The target is a DUF192 domain-containing protein from Hyphomicrobiaceae.

Target sequence: MVPFASGHAEGTGTLVLKTHSGDHAYTVEIAEDPGEKARGLMFRRDLPKDHGMIFLYDPPQPTSMWMRNTAIPLDMIFITEQGTVLRIEANTEPFSTDIISSGGETVAVLELNAGEAAKVGLKPGDRVVFPGLGTEKALESEGTGLW

Starting minibinder: RRVPEVPDPISLAAAEALARAIMRRYPNALALIETEVEDGERYLFLYVFYNADEDDEPSDDDFTVFRARPR

Here is the predicted structure of the unmutated complex.
């Protein structure tokens, strides 16, 4: 449990959805370690306007999400290694234990209040701007850099 | 706490089924399935956090982790 020890606004960042209707900015909490990701937005009574949570995964992998202990209906947005929307599961059912699968390789899942994706016109293929997403050639660090 | 036996190797579908079974049996448990690379090898991890009550923050001491090769 590290985020609150530093006195910074650690664990949040700015995320921008680029849609046909324009750019839409959100303040997102960042879930990166296993405990943060397992908890997600569980037990929250609300999610402030223009806020969300982004879950980060490395390496790219299929992801499985659910609404256990989650009272806030959400839009779940699955994001590819290229920083584009793979799939949107809109208006999730609170408290459901049904598994919501990414349907492909992802590096992030973005959760917003239910209805946000529709409101801004977000579609599969749209770009998500967030530090570290969409670094196409950086993943070939290889190359080079094997190990 | 004890969870059902974890197959090794394990498929993602089997890990999902196991996570659901754990959360049904232990109402306050949380689960996370993710792939991680250790020493150049891919492993599927199932993290289980017990006692995830509304008022308590999860701690690193409150979980069990199972690691298996992916299938």
């Amino acid at each position: 449990m590290v985020p609150f020890a530093s006195g910074h606004a650690e664990g949040t960042g700015t995320l921008v959805l680029k849609t046909h209707s324009g750019d839409h900015a959100y303040t997102v909490e960042i879930a990166e370690d296993p405990g943060e990701k397992a908890r997600g937005l569980m037990f929250r009574r609300d999610l402030p306007k223009d806020h969300g949570m982004i879950f980060l995964y490395d390496p790219p992998q299929p992801t499985s999400m659910w609404m256990r202990n989650t009272a806030i209906p959400l839009d779940m947005i699955f994001i590819t290694e290229q920083g584009t929307v793979l799939r949107i599961e809109a208006n999730t059912e609170p408290f459901s234990t049904d598994i919501i699968s990414s349907g492909g390789e992802t590096v992030a899942v973005l959760e917003l209040n239910a209805g946000e994706a529709a409101k801004v016109g977000l579609k599969p293929g749209d770009r998500v701007v967030f530090p570290g997403l969409g670094t196409e050639k950086a993943l070939e660090s290889e190359g080079t850099g094997l190990w | 706490r004890r969870v059902p036996e974890v197959p090794d190797p394990i498929s993602l579908a089997a890990a999902e089924a196991l996570a659901r079974a754990i959360m049904r049996r232990y109402p306050n448990a949380l689960a996370l399935i993710e792939t991680e690379v250790e020493d150049g090898e891919r492993y599927l991890f199932l993290y289980v956090f017990y006692n995830a009550d509304e008022d308590d923050e999860p701690s690193d001491d409150d979980f069990t982790v199972f690691r298996a090769r992916p299938r």

All structures here are computer models, and every effect on binding is predicted from them rather than measured.

## Step 1: Leu32 and Glu54

The binder's leucine 32 changes to asparagine and glutamate 54 to proline. Leu32, on the first strand, touches target Pro34, Lys37 and Ala38; Glu54, in a loop, meets target Phe43 and forms a salt bridge with Arg45.

Computed binding goes up, and this variant becomes the current lead. Asn32 keeps Pro34 and Ala38, while Pro54 keeps only Phe43. Lost contacts hardly explain a gain, though proline may stiffen the loop.

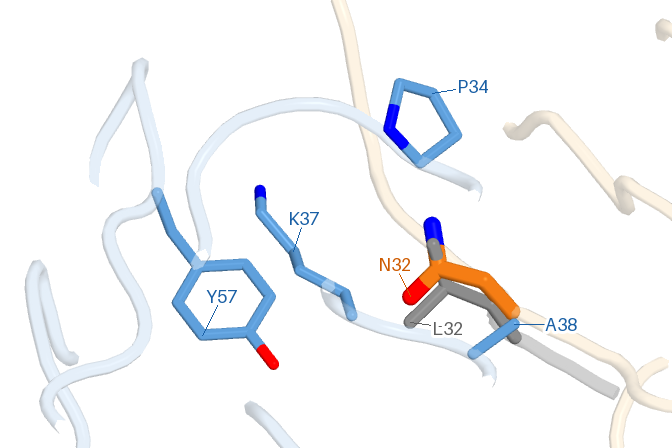
Leucine 32 to asparagine near target Pro34, Lys37 and Ala38, with the old side chain gray, the new orange and target residues blue. Each close-up shows one of several predicted models, with close polar atoms joined by dashes; some don't hold up in repeat predictions, and the text doesn't count them.

## Step 2: Glu16 and Arg20

In the first helix, glutamate 16 becomes glutamine and arginine 20 glutamate. Glu16 hydrogen-bonds to target Ser64; Arg20 lies against target Trp66 and Ile99 and bonds to the Thr97 backbone.

Computed binding drops sharply, with no reliable placement of the binder. Neutralizing Glu16 could weaken its hydrogen bond, and Glu20 could repel target Asp98.

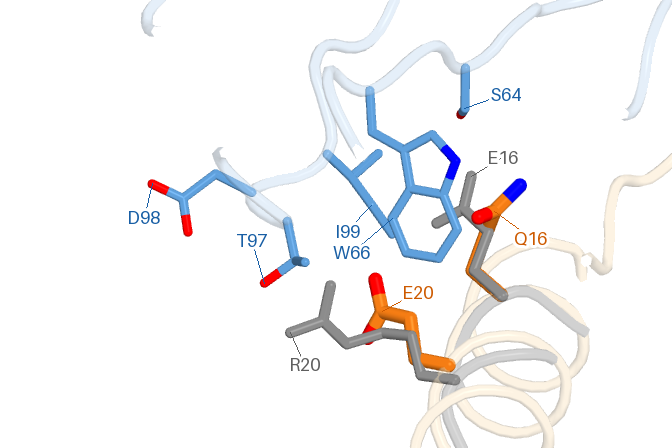
Glutamate 16 to glutamine and arginine 20 to glutamate, overlaid on the earlier pose by target Ser64, Trp66 and Asp98.

## Step 3: Leu30 and Asn32

Leucine 30 and asparagine 32 both become phenylalanine. Leu30 nestles among target Ala38, Arg39 and Met42, with Asn32 beside it on Pro34 and Ala38.

Computed binding goes far down, and the pose becomes uncertain. The rings probably crowd a strand already close to the target's helix.

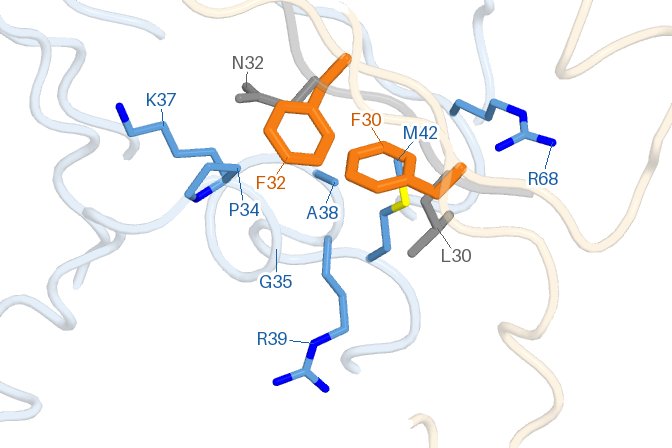
Leucine 30 and asparagine 32 to phenylalanine, overlaid on the earlier pose by target Pro34, Ala38 and Met42.

## Step 4: Met23 and Glu57

Methionine 23 changes to tryptophan and glutamate 57 to glutamine. Helical Met23 contacts target Trp66 and Arg68; Glu57, in a loop, grazes target Arg39.

Computed binding goes down. Both replacements keep their partners, but the binder's Ala29 loses its backbone hydrogen bond to target Arg68, perhaps displaced by tryptophan's bulk.

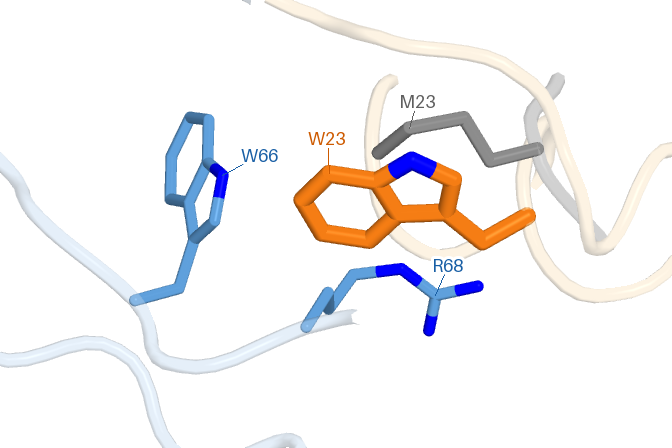
Methionine 23 to tryptophan beside target Trp66 and Arg68.

## Step 5: Phe49

Phenylalanine 49, on the second strand against target Pro34, Gly35 and Ala38, becomes tyrosine.

Computed binding falls, so the lead keeps phenylalanine. Tyr49 adds a hydrogen bond to the Gly35 backbone, while the binder's Asn32 loses Pro34. The bond may not repay the cost of taking a hydroxyl out of water.

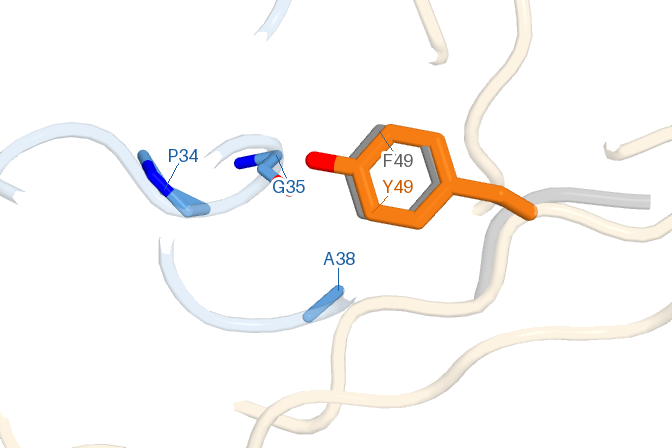
Phenylalanine 49 to tyrosine beside target Pro34, Gly35 and Ala38.

## Step 6: Met23 and Asp56

Methionine 23, against target Trp66 and Arg68, becomes valine, and aspartate 56, a loop residue brushing target Arg39, becomes glutamate.

Computed binding rises, and both mutations join the lead. Val23 reaches the same partners with a smaller, less flexible side chain, and the Glu56 backbone bonds to Arg39. Either could account for the gain.

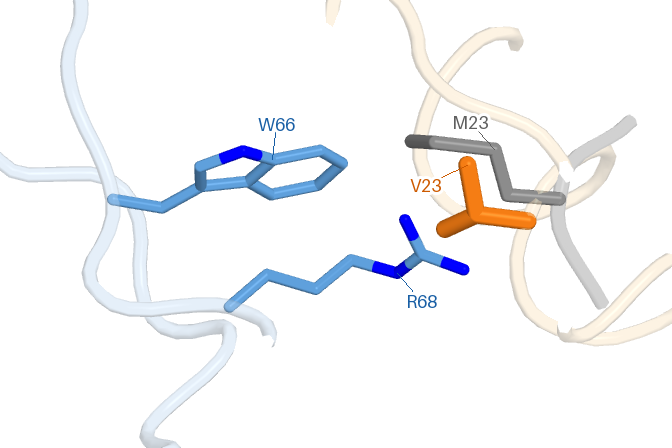
Methionine 23 to valine beside target Trp66 and Arg68.

## Step 7: Leu12 and Arg20

Leucine 12 changes to isoleucine and arginine 20 to glutamine. Helical Leu12 skims target Pro62 and Ser64; Arg20 meets target Trp66, Thr97 and Ile99.

Computed binding holds about steady, and the lead stays. Ile12 rests on Pro62, and Gln20 reproduces arginine's contacts, including the Thr97 hydrogen bond, suggesting that positive charge is dispensable there.

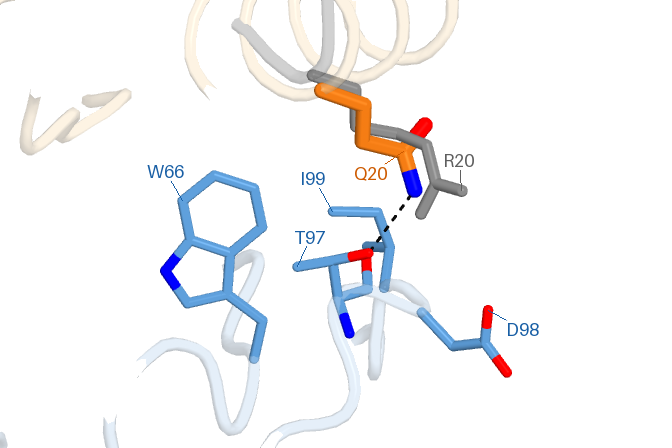
Arginine 20 to glutamine beside target Trp66, Thr97 and Ile99.

## Step 8: Leu12

Leucine 12, in light contact with target Pro62 and Ser64, becomes phenylalanine.

Computed binding plunges, and no dependable pose emerges. Since isoleucine is tolerated, the ring probably needs too much room, either at the interface or within the binder.

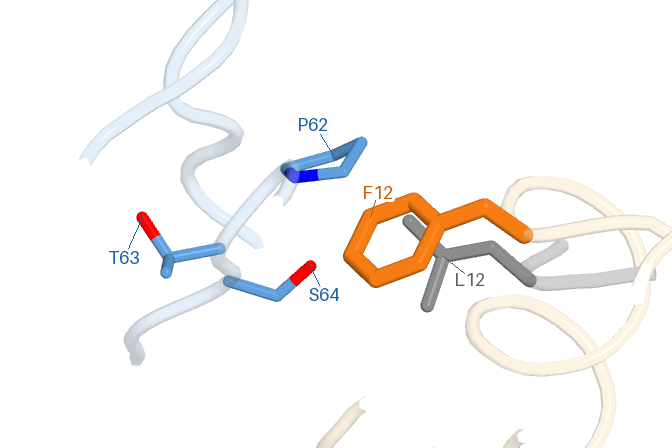
Leucine 12 to phenylalanine near target Pro62 and Ser64.

## Step 9: Glu16 and Leu30

Glutamate 16 becomes alanine and leucine 30 methionine. Glu16 bonds to target Ser64 and touches Ile99; Leu30 contacts target Ala38, Arg39 and Met42.

Computed binding goes down steeply. The binder shifts, bringing Ala16 to target Pro62 and Met30 to Ala38 and Trp66, and its loop lets go of Arg39. One or both original residues likely help fix its position.

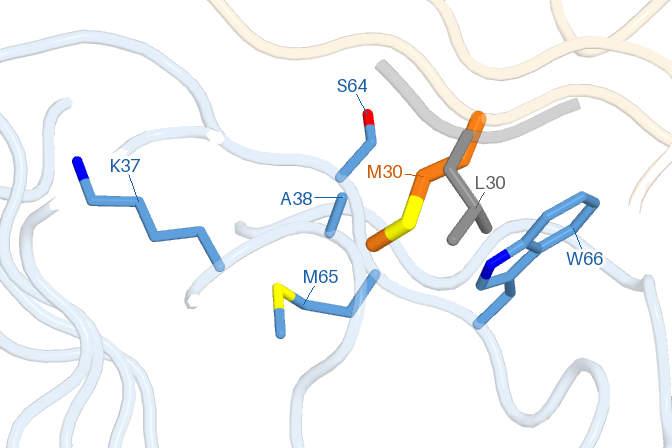
Leucine 30 to methionine near target Ala38 and Trp66, with the old binder overlaid on the new pose.

## Step 10: Pro27 and Val37

Proline 27 and valine 37 both become tyrosine. Pro27, in a loop, bonds through its backbone to target Arg68; Val37, on the first strand, touches target Pro59.

Computed binding suffers a large fall, leaving the pose unresolved. Losing proline may loosen the loop, or either ring may be too large.

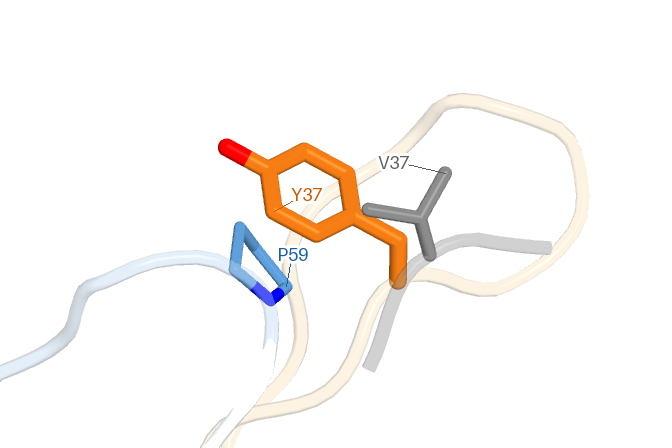
Valine 37 to tyrosine beside target Pro59.

## Step 11: Glu34 and Thr35

On the first strand, glutamate 34 changes to aspartate and threonine 35 to tyrosine. Glu34 pairs with target Lys37 and touches Tyr57; Thr35 contacts target Pro59 and makes a backbone hydrogen bond to Gln61.

Computed binding is essentially unchanged, as is the lead. Asp34 preserves the salt bridge, and Tyr35 keeps the backbone bond while trading Pro59 for Pro62. Retaining both polar links probably explains the tolerance.

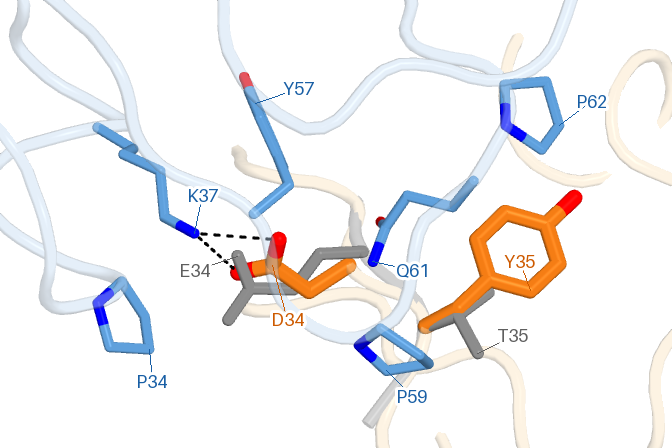
Glutamate 34 to aspartate and threonine 35 to tyrosine near target Lys37, Tyr57 and Gln61.

## Step 12: Ala31

Alanine 31, a strand residue just reaching target Ala38, becomes valine.

Up goes computed binding, and the lead takes the mutation. Val31 meets target Trp66, and the binder's Asn32 regains Pro34. Valine's branched side chain suits a strand and likely fills space beside the aromatic ring.

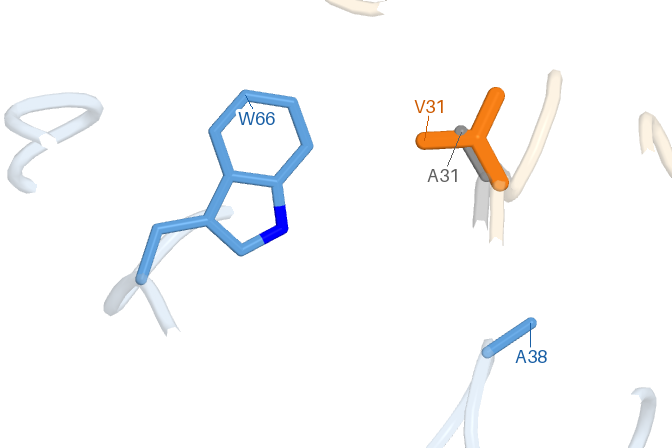
Alanine 31 to valine near target Ala38 and Trp66.

## Step 13: Phe49 and Phe63

Phenylalanine 49, on target Pro34, Gly35 and Ala38, becomes tyrosine, and phenylalanine 63, a loop residue without lasting target contact, becomes glutamine.

Computed binding goes up, and both are carried forward. Tyr49 again bonds to the Gly35 backbone, and the binder's Glu57 gains a salt bridge to target Arg39. Because tyrosine alone fared worse in step 5, the gain may depend on Gln63 or on mutations adopted since.

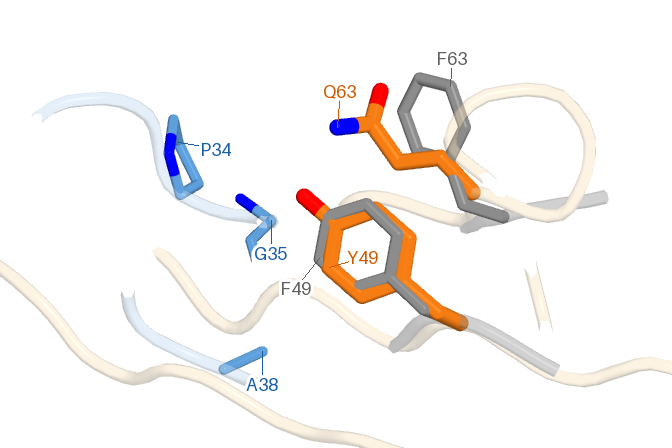
Phenylalanine 49 to tyrosine, made with phenylalanine 63 to glutamine, near target Pro34, Gly35 and Ala38.

## Step 14: Val23 and Thr35

Valine 23, touching target Trp66 and Arg68, and threonine 35, touching target Pro59 and Gln61, both become alanine.

Computed binding stays about level, and neither is kept. Ala23 retains both partners. Ala35 loses Pro59 but keeps the Gln61 bond, which, coming from the backbone, needs no particular side chain.

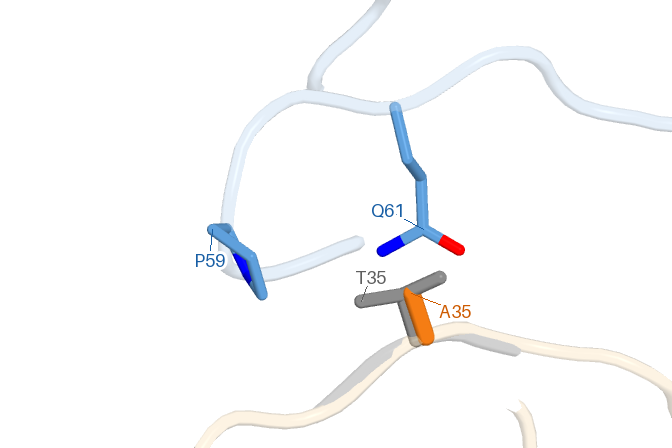
Threonine 35 to alanine beside target Pro59 and Gln61.

## Step 15: Leu30 and Tyr49

Leucine 30 changes to asparagine and tyrosine 49 to histidine. Both adjoin target Ala38, with Leu30 also on Arg39 and Met42, and Tyr49 on Pro34 and Gly35.

Computed binding declines heavily. Asn30 loses Arg39, while His49 makes only glancing contact and lacks the Gly35 bond. The more polar pair probably covers this largely nonpolar patch poorly.

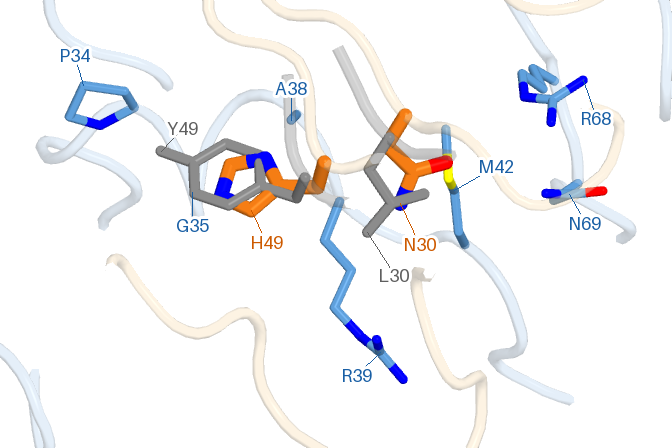
Leucine 30 to asparagine and tyrosine 49 to histidine near target Gly35, Ala38 and Met42.

## Step 16: Glu57 and Pro70

Glutamate 57, salt-bridged to target Arg39, becomes valine, and proline 70, with no persistent target contact, becomes glutamine.

Computed binding climbs, making this the current lead. Val57 touches target Glu36, Gln70 stays clear of the interface, and the binder's Arg42 bonds to the backbone of target Pro60. Removing a negative charge near Glu36 may outweigh the lost salt bridge.

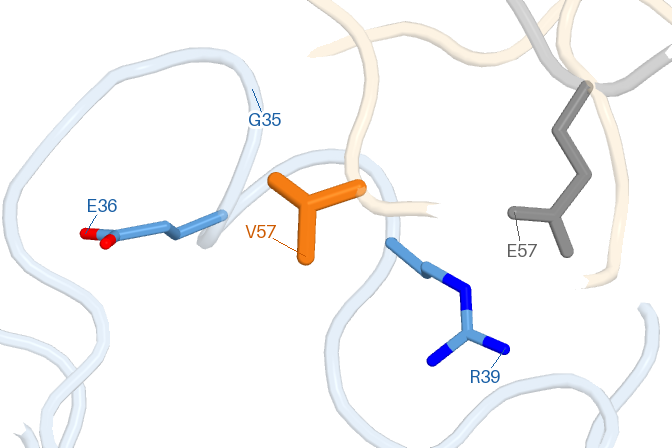
Glutamate 57 to valine near target Glu36 and Arg39, with the old binder overlaid on the new pose.

## Step 17: Glu34

Glutamate 34, paired with target Lys37 and touching Tyr57, becomes isoleucine.

Computed binding goes far down, and the binder has no trustworthy pose. As aspartate is tolerated, the likely cause is losing the negative charge that complements Lys37.

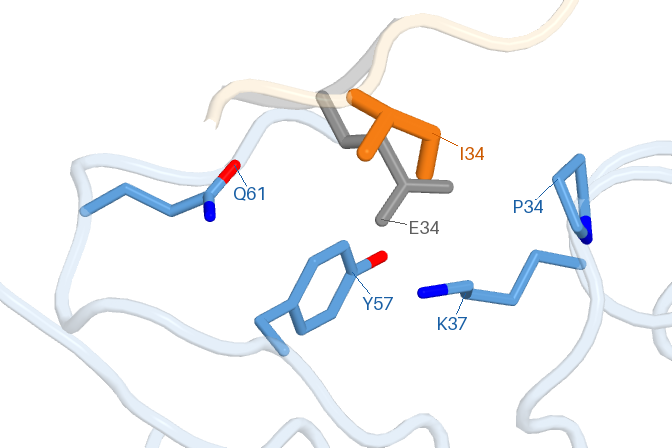
Glutamate 34 to isoleucine, overlaid on the earlier pose by target Lys37 and Tyr57.

## Step 18: Glu16 and Val23

Glutamate 16, bonded to target Ser64, becomes arginine, and valine 23, against target Trp66 and Arg68, becomes threonine.

Computed binding drops markedly. In a different pose, Arg16 engages target Glu105 and the Pro60 backbone, while Thr23 has no lasting contact. The new salt bridge apparently cannot replace the original helix contacts.

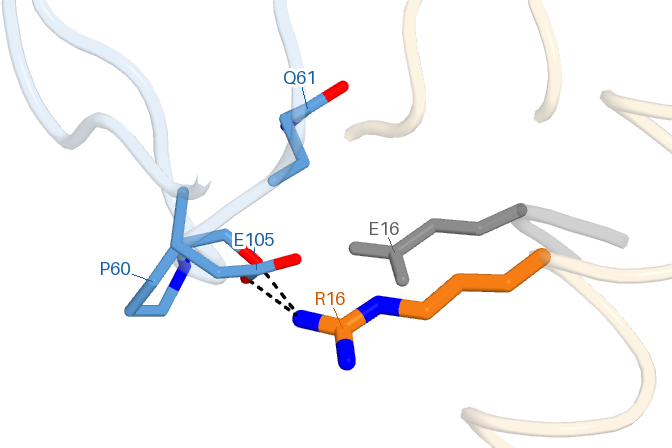
Glutamate 16 to arginine near target Pro60 and Glu105, with the old binder overlaid on the new pose.

## What the target wants

The best design comes from step 16, with a confidently modelled interface and computed binding far above the start.

Final sequence: RRVPEVPDPISLAAAEALARAIVRRYPNALVNIETEVEDGERYLFLYVYYNADPDEVPSDDDQTVFRARQR

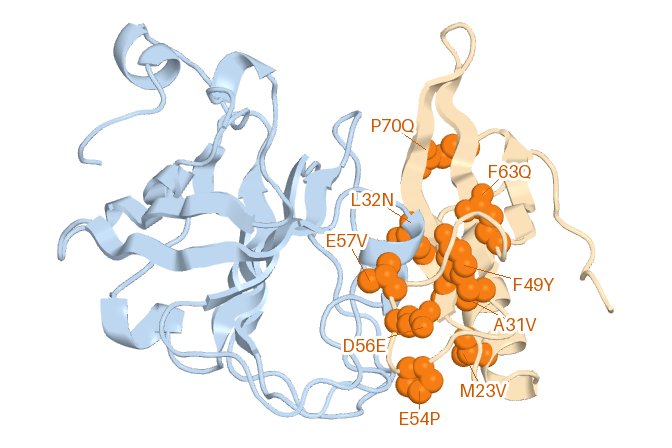
The final complex, with the target pale blue, the binder pale orange and side chains that differ from the start as orange spheres.

The predictions favor an acidic binder residue at 34 facing target Lys37, and valine at 31 against target Trp66. They also favor keeping Glu16 for target Ser64, and Leu30 with an aromatic ring at 49 around target Ala38. Every variant altering 16 or 30 fares much worse, though each carries a second mutation.

Position 23 appears suited to a small nonpolar residue, and 20 to a long hydrogen-bond donor reaching target Thr97. Backbone bonds to target Arg39, Gln61 and Arg68 complete the interface, with position 35 accepting both small and large side chains.

The predictions disfavor phenylalanine at 12 and, less certainly, new rings at 23, 27, 30, 32 or 37 and negative charge at 20. Salt bridges deserve individual judgment: those from 54 and 57 disappear in steps that raise computed binding, whereas losing the one from 34 accompanies a large fall.